# Design review: a minibinder against Cloacibacillus MutT

The site on the DNA mismatch repair protein MutT from Cloacibacillus poses a problem of mixed chemistry. It is built largely from loops, where aromatic rings, prolines and leucines lie among charged side chains and exposed backbone. A binder, here a helical minibinder of 70 residues, meets all of these within a small area.

Target sequence: MAEIWDLYDGNGKRTGGTMTRGEAVPRGFFTLSASAWITDGRGRYIISKRHPAKKFPNLWECTGGGALSGESGLEAAVREVREELGIILAPREGRLIYRTRRDEYRDFYEAWLFRAAVPISSLALQPEEVTEARWASLDEIKSMRKSGLLHPLLDYLDELPS

Starting binder: MKTAKEQAIEIVKEIEKSKDKEKAARRALRKMDKEEAEEIRKAMLPYLFSSDMPAEEKTAIWQAVVKVEN

Predicted complex (target, then binder):
């Protein structure tokens, strides 16, 4: 069954329309994407490695995806983390750290921050999406970006707490 | 006179045709200052995301251009 996404106007308001994932976003409309950064509270974040079959394979990223129809960005971030990493996050504990409109990609994008100090061995990785996960310091993540190992759209790292 | 977007697309196409993508990326970007090179890299991304090239090639091109020191 294909994913259904809500359509937003240029001010980030739901229009009442929807689209199916994979179709072109209609002119004048936007979708919503959300990511979750999970910190141990000591300056480290969970990053995961994209499966070789995905677009931009083998690059590291934070967990995220498109918001389904009816979801807020927060709800989408929580759902994606549960699906890809097996972590159940409490939505009320999330903090929005970055929001922008990406005209070139026709979406609004939100990055949410959560605290969860879990061992990597306790994760249940979704094998079609993620091949590896680990903790990394912000400095390591910034170094990965300069080395071409990080997903290219993660360009807001200064918004993350040190 | 070319825009950053037009220049970025030309550079991606040149790198795509190359057997040594890191060398091609250095040739294309090394003479730019840091600000100009970063503008060009940013302008490449929408094209890379929308293009039909194989996913592994998109990653290889992106990695090659990010590694260039300016």
């Amino acid at each position: 069954m294909a994913e259904i996404w809500d359509l937003y106007d240029g001010n980030g308001k739901r229009t009442g329309g929807t689209m199916t994932r994979g179709e072109a976003v209609p002119r004048g409309f936007f979708t919503l994407s959300a990511s979750a950064w999970i910190t141990d509270g000591r300056g480290r974040y969970i990053i995961s490695k994209r499966h070789p079959a995905k677009k931009f394979p083998n690059l590291w990223e934070c967990t995220g995806g498109g918001a389904l129809s009816g979801e807020s960005g927060l709800e989408a971030a929580v759902r994606e983390v549960r699906e890809e990493l097996g972590i159940i996050l409490a939505p009320r504990e999330g903090r929005l750290i970055y929001r922008t409109r990406r005209d070139e990609y026709r979406d609004f994008y939100e990055a949410w921050l959560f605290r969860a100090a879990v061992p990597i061995s306790s994760l249940a990785l979704q094998p079609e999406e993620v091949t590896e996960a680990r903790w990394a310091s912000l400095d390591e993540i910034k170094s990965m970006r300069k080395s071409g190992l990080l997903h290219p759209l993660l360009d807001y790292l200064d918004e993350l707490p040190s | 006179m070319k825009t950053a977007k037009e220049q970025a697309i030309e550079i991606v196409k040149e790198i795509e045709k190359s057997k040594d993508k890191e060398k091609a990326a250095r040739r294309a970007l090394r003479k730019m200052d840091k600000e100009e090179a970063e503008e060009i890299r940013k302008a490449m991304l929408p094209y890379l995301f929308s293009s039909d090239m194989p996913a592994e090639e998109k990653t290889a091109i992106w990695q090659a251009v990010v590694k260039v020191e300016n």

All structures and outcomes are computed, by comparing predicted interfaces, and none is measured.

The starting binder docks through helices 3 and 4. Helix 3 brings L45, P46, L48 and F49 to a target surface that includes F56, Y105 and P152. Helix 4 runs from the target's K55–L59 stretch to its K146–G148 stretch. Each variant is made from the current lead, the best design so far, and compared with it.

## S50→E/K58→I

Binder S50, in helix 3, has no steady target contact. Binder K58, in helix 4, rests on target F56 with its positive charge close to target K55. The model suggests that the pair raises affinity for the target.

I58 keeps the contact with target F56, while E50 finds no steady partner. Isoleucine probably preserves nonpolar packing while removing the repulsion between lysines, though the mutations are not tested separately. Both are carried forward in the current lead.

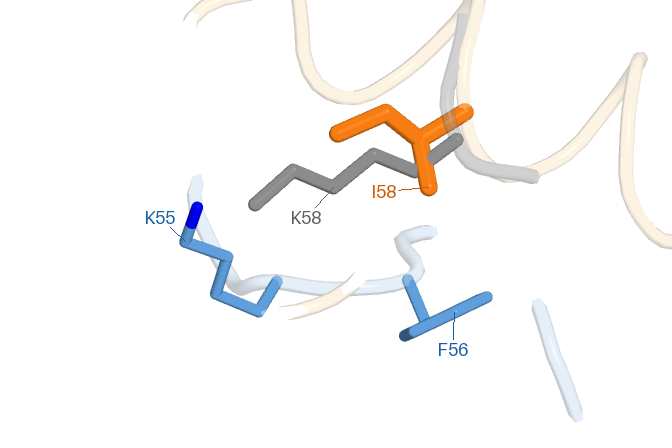
Binder K58→I beside target K55 and F56, with the old side chain gray, the new one orange and target residues blue. Here and below, any dashes link polar atoms that lie close in one sampled model; some don't hold up in repeat predictions, and the text doesn't count them.

## K5→N/P46→Y

Binder K5, in helix 1, grazes target E104, and P46, in helix 3, sits against target E104 and Y105. Here's the takeaway for this pair: predicted binding deteriorates sharply.

N5 has no steady contact, and Y46 only brushes target E104. Binder F49 also loses target H151 and L153. A tyrosine may be too large for the space that proline fills, disturbing the next turn of the helix.

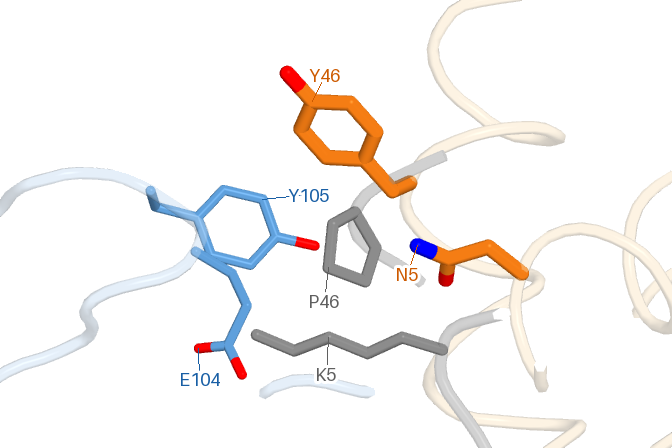
Binder P46→Y and K5→N with target E104 and Y105.

## P46→K/E56→D

Lysine replaces binder P46, which lies against target E104 and Y105, and aspartate replaces E56, a helix 4 residue that skims target P57. Computed for these mutations: much weaker binding.

The variant cannot be placed on the target with confidence, so its contacts are unknown. Lysine might seem a natural partner for target E104, but any attraction apparently fails to offset the other effects of the pair.

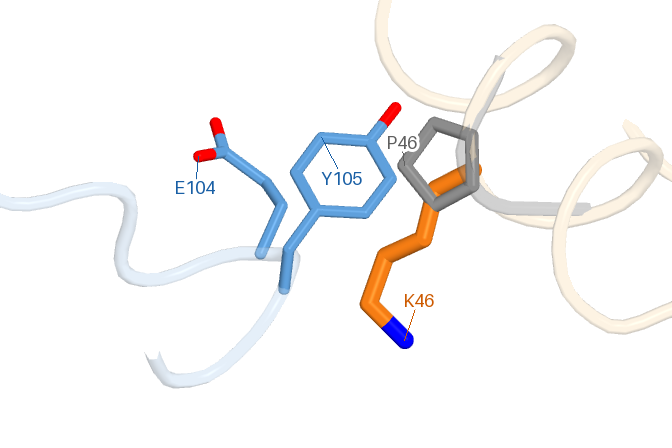
Binder P46→K with target E104 and Y105.

## E56→F/I58→F

Two helix 4 residues become phenylalanine: E56, at the edge of target P57, and I58, which leans on target F56. The model suggests that this leaves affinity far lower than before.

The binder's new F56 makes no steady contact, while its F58 still meets target F56. Binder W62 loses that same target ring, and binder F49 gains packing against target K55 but leaves H151 and L153. The larger residue at 58 may crowd its neighbours.

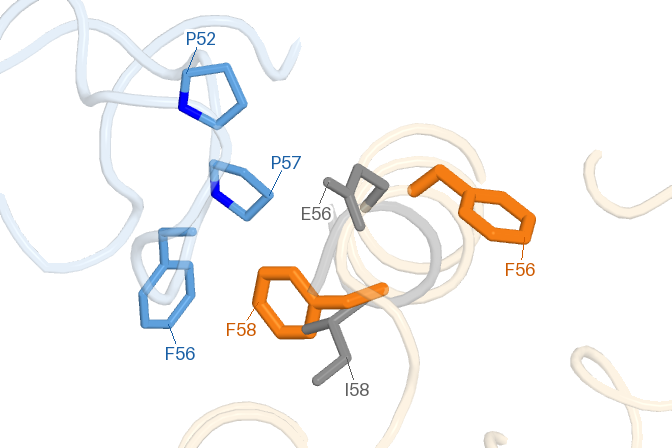
Binder I58→F and E56→F with target P52, F56 and P57.

## T59→D/Q63→S

In helix 4, T59 hydrogen-bonds to the backbone of target P57 and touches target L59. Binder Q63 lies against target G148 and hydrogen-bonds to its backbone. The takeaway from the prediction is that binding deteriorates greatly.

No reliable docking emerges, so the explanation rests on chemistry alone. Aspartate would bring charge beside a leucine and cannot donate a hydrogen bond as threonine does, while serine may be too short to reach target G148.

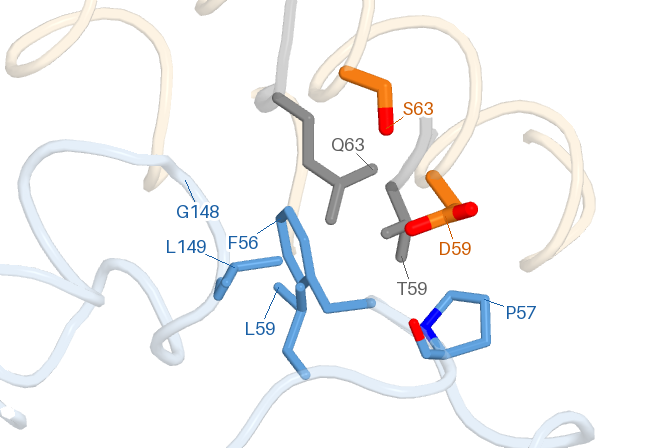
Binder T59→D and Q63→S with target F56, P57, L59, G148 and L149.

## A55→R/K67→Y

Near the start of helix 4, A55 sits against target P57. Near its end, K67 lightly touches target S147. Computed for the two together: far weaker binding to the target.

R55 hydrogen-bonds to the backbone of target A53 and contacts target A53, K55 and P57, while Y67 has no steady partner. Binder T59 loses its hydrogen bond to target P57. Accommodating arginine may shift the helix against this loop, so added contacts need not mean a better fit.

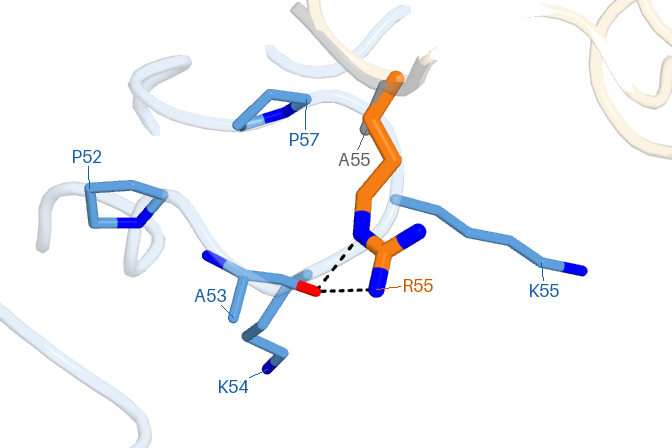
Binder A55→R with target P52, A53, K54, K55 and P57.

## L48→K/W62→F

Binder L48, in helix 3, touches target F56, and W62, in helix 4, spans target F56 and P152. According to the model, these mutations leave affinity much lower.

The bound arrangement is too uncertain to read. Adding a charge and shrinking a ring plausibly weakens the nonpolar surface that the two helices present together, but either mutation could be responsible.

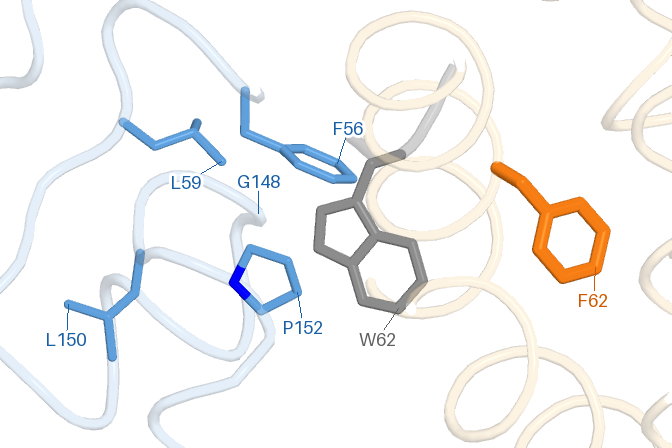
Binder W62→F, laid onto the earlier design's pose, with target F56, L59, G148, L150 and P152.

## K5→D/L45→K

Binder K5 has only a glancing contact with target E104, whereas L45, in helix 3, rests on target P152. Here's the takeaway: modelled binding deteriorates badly.

D5 has no steady contact. K45 forms a hydrogen bond to the backbone of target P152 and a salt bridge with target D155. Binder T59 trades its hydrogen bond to target P57 for packing, F49 loses target H151, and W62 loses target F56. The new polar links seem a poor exchange for leucine's fit against the proline ring.

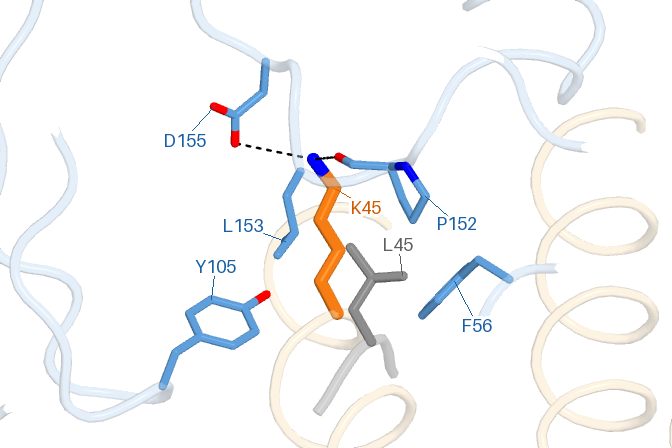
Binder L45→K with target F56, Y105, P152, L153 and D155.

## K5→T/F49→V

Binder K5 skims target E104. Binder F49 lies among target F56, Y105, H151 and L153 and makes a backbone hydrogen bond to target K55. Computed for this variant: much weaker binding.

V49 keeps the hydrogen bond and target F56 and Y105, but no longer contacts H151 or L153, and T5 has no steady partner. Binder L45 picks up target L153, T59 gains target F56 but loses its hydrogen bond, and W62 leaves target F56. Valine is probably too short to fill the ring's place.

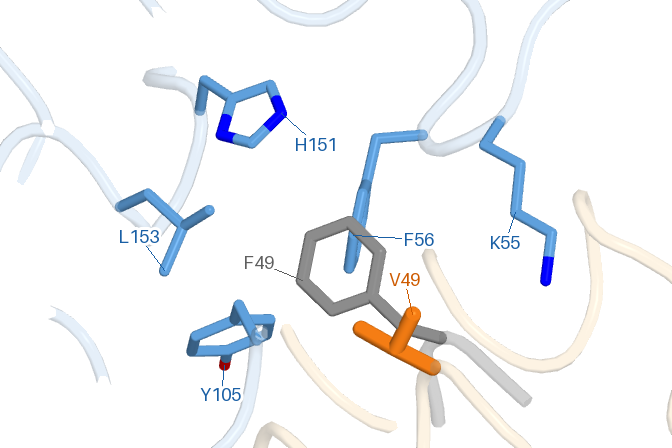
Binder F49→V with target K55, F56, Y105, H151 and L153.

## T59→V/N70→Q

Binder T59 hydrogen-bonds to the backbone of target P57 and touches target L59, while the terminal N70 has no steady contact. The model suggests that the pair leaves affinity higher than before.

V59 gives up the hydrogen bond and nestles against target F56, P57 and L59, although binder W62 loses target F56. Q70 remains unengaged. Valine has nearly threonine's shape, with a methyl in place of the hydroxyl, which likely suits this nonpolar patch, though its effect is not isolated. Both mutations join the current lead.

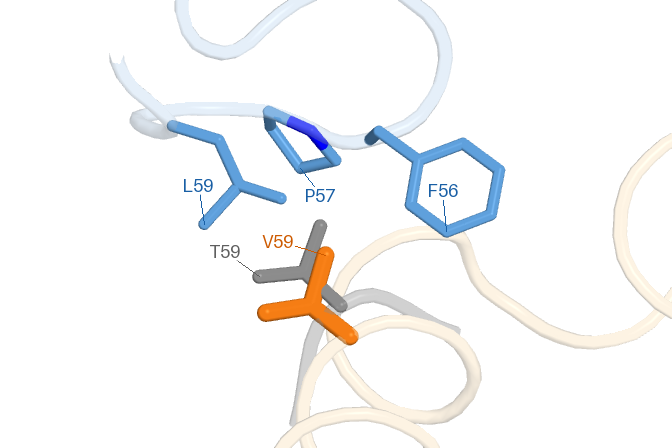
Binder T59→V with target F56, P57 and L59.

## P46→A/F49→Q

Binder P46 meets target E104 and Y105. One turn along, F49 contacts target F56, Y105, H151 and L153. The predicted takeaway is a large loss of binding.

A46 keeps proline's partners and adds a backbone hydrogen bond to target Y105. Q49 retains the backbone bond to target K55 but loses H151 and L153. Binder L45 gains target F56 and L153, and Q70 reaches target K146. A flexible amide is probably a poor substitute for the aromatic ring, though alanine may also contribute.

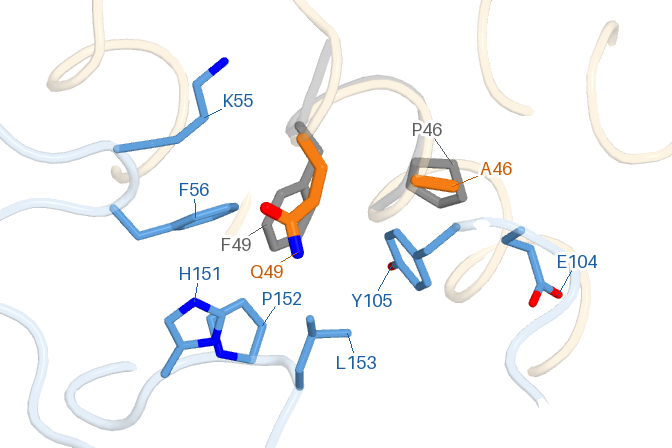
Binder F49→Q and P46→A with target K55, F56, E104, Y105 and H151–L153.

## A4→I/L45→A

Binder A4, in helix 1, has no steady target contact, and L45 lies against target P152. Computed for these mutations: far weaker binding.

I4 stays unengaged, and A45 still touches target P152. Binder F49, however, loses target Y105 and its backbone bond to target K55, gaining target P57 and L59. Binder P46 leaves target E104, and K42 gains a salt bridge with target D155. Leucine's bulk may be what positions helix 3.

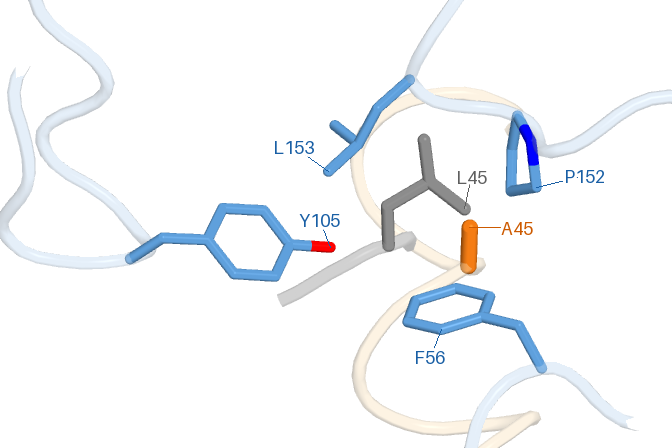
Binder L45→A with target F56, Y105, P152 and L153.

## L45→A/A55→G

This variant trims binder L45, next to target P152, and binder A55, next to target P57. The model puts affinity far below that of the current lead.

A45 retains target P152, while G55 only grazes target P57. Binder F49 gains target L59 but loses Y105, H151 and the backbone bond to target K55. Glycine may loosen helix 4, but the repeated disturbance of F49 points toward the shared mutation at 45.

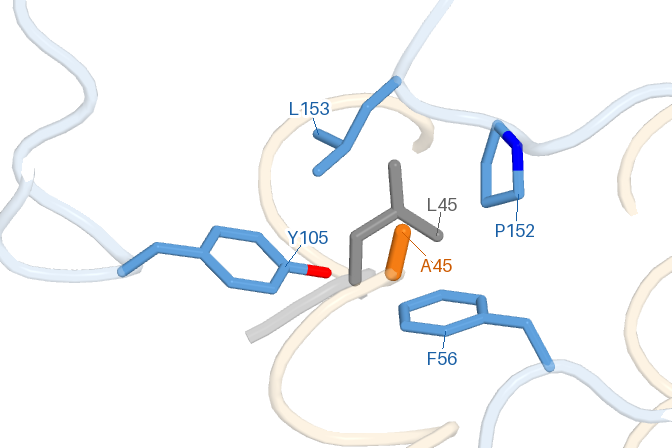
Binder L45→A beside target F56, Y105, P152 and L153.

## E10→D/L45→A

Binder E10, in helix 1, has no steady partner on the target, and L45 rests on target P152. Here's the takeaway for the pair: expected binding falls steeply.

D10 makes no steady contact, and A45 keeps target P152. Binder F49 exchanges target Y105, H151 and its bond to K55 for target P57 and L59, while binder E50 gains a salt bridge with target K55. L45→A has now fared alike with three different companions, which strongly suggests that leucine helps seat F49.

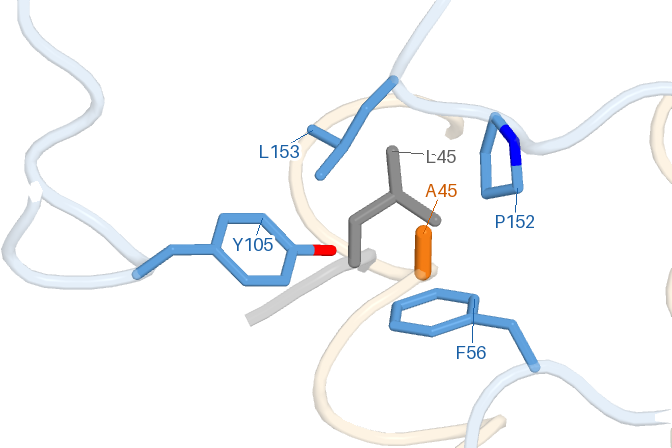
Binder L45→A shown with target F56, Y105, P152 and L153.

## R27→K/F49→Q

Binder R27, in helix 2, has no steady target contact, while F49 sits among target F56, Y105, H151 and L153. Computed for this combination: weaker binding.

K27 stays unengaged. Q49 touches target F56 and Y105 and hydrogen-bonds to the latter, but lacks H151, L153 and the bond to target K55. Target F56 gains binder L45 and loses binder I58. The predicted loss is milder than with P46→A/F49→Q, perhaps because proline remains, but again the missing ring is the likely cost.

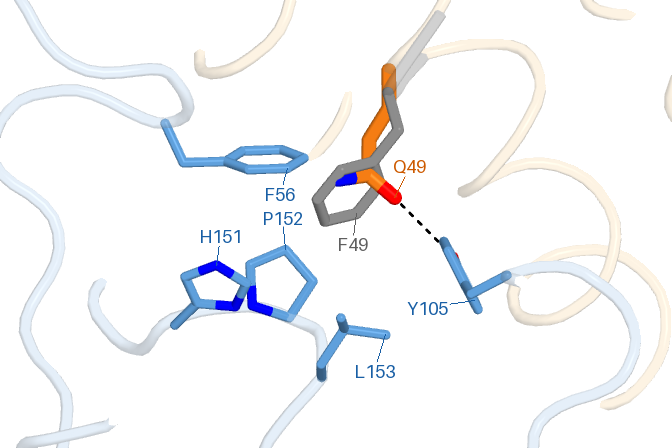
Binder F49→Q with target F56, Y105, H151, P152 and L153.

## E36→K/K67→L

Binder E36, in helix 3, has no steady contact, and K67 brushes target K146 and S147. The model suggests that the mutations leave affinity lower than before.

L67 settles against target S147, and K36 finds no partner. These contacts do not explain the decline, and neither mutation is kept.

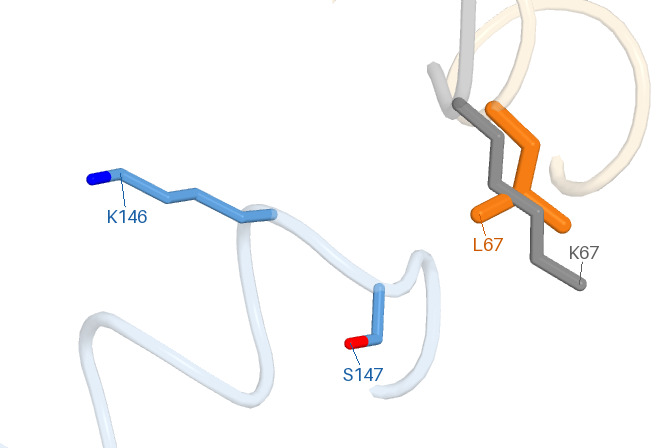
Binder K67→L with target K146 and S147.

## What this target wants from a binder

The best design overall is S50→E/K58→I/T59→V/N70→Q. It is predicted to bind far better than the starting binder, and its interface is modelled with confidence.

Final binder: MKTAKEQAIEIVKEIEKSKDKEKAARRALRKMDKEEAEEIRKAMLPYLFESDMPAEEIVAIWQAVVKVEQ

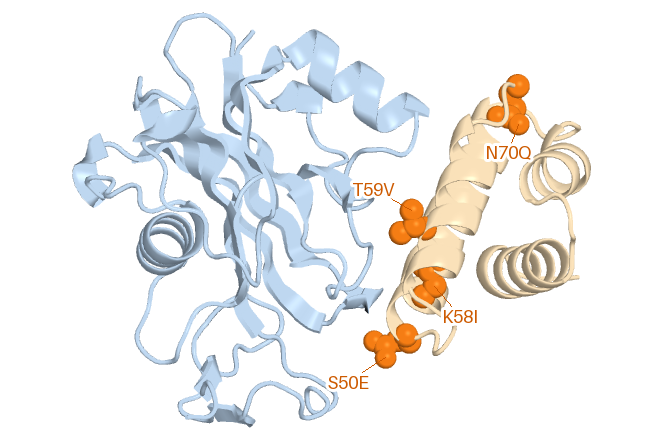
The final complex, with the target pale blue, the binder pale orange and side chains that differ from the start as orange spheres.

On helix 3, the predictions favor phenylalanine at 49, reaching target F56, Y105, H151 and L153, with a backbone hydrogen bond to target K55. It appears to need a full-sized leucine at 45 against target P152, along with a compact proline at 46 against target E104 and Y105.

On helix 4, they favor modest nonpolar side chains facing target F56, P57 and L59: alanine at binder position 55, isoleucine at 58 and valine at 59. Binder W62 covers target P152, and Q63 hydrogen-bonds to the backbone of target G148. Both seem worth keeping, although each is changed only alongside another interface residue. Binder E50 and Q70 have no evident interface role in the final design.

Because all mutations come in pairs, individual assignments remain inferences. The predictions disfavor shrinking binder positions 45 or 49, adding bulk at 46, 55 or 58, and placing charge at 45, 46, 48 or 59. They favor preserving the close nonpolar fit around binder F49 over gaining a salt bridge or hydrogen bond that disturbs it.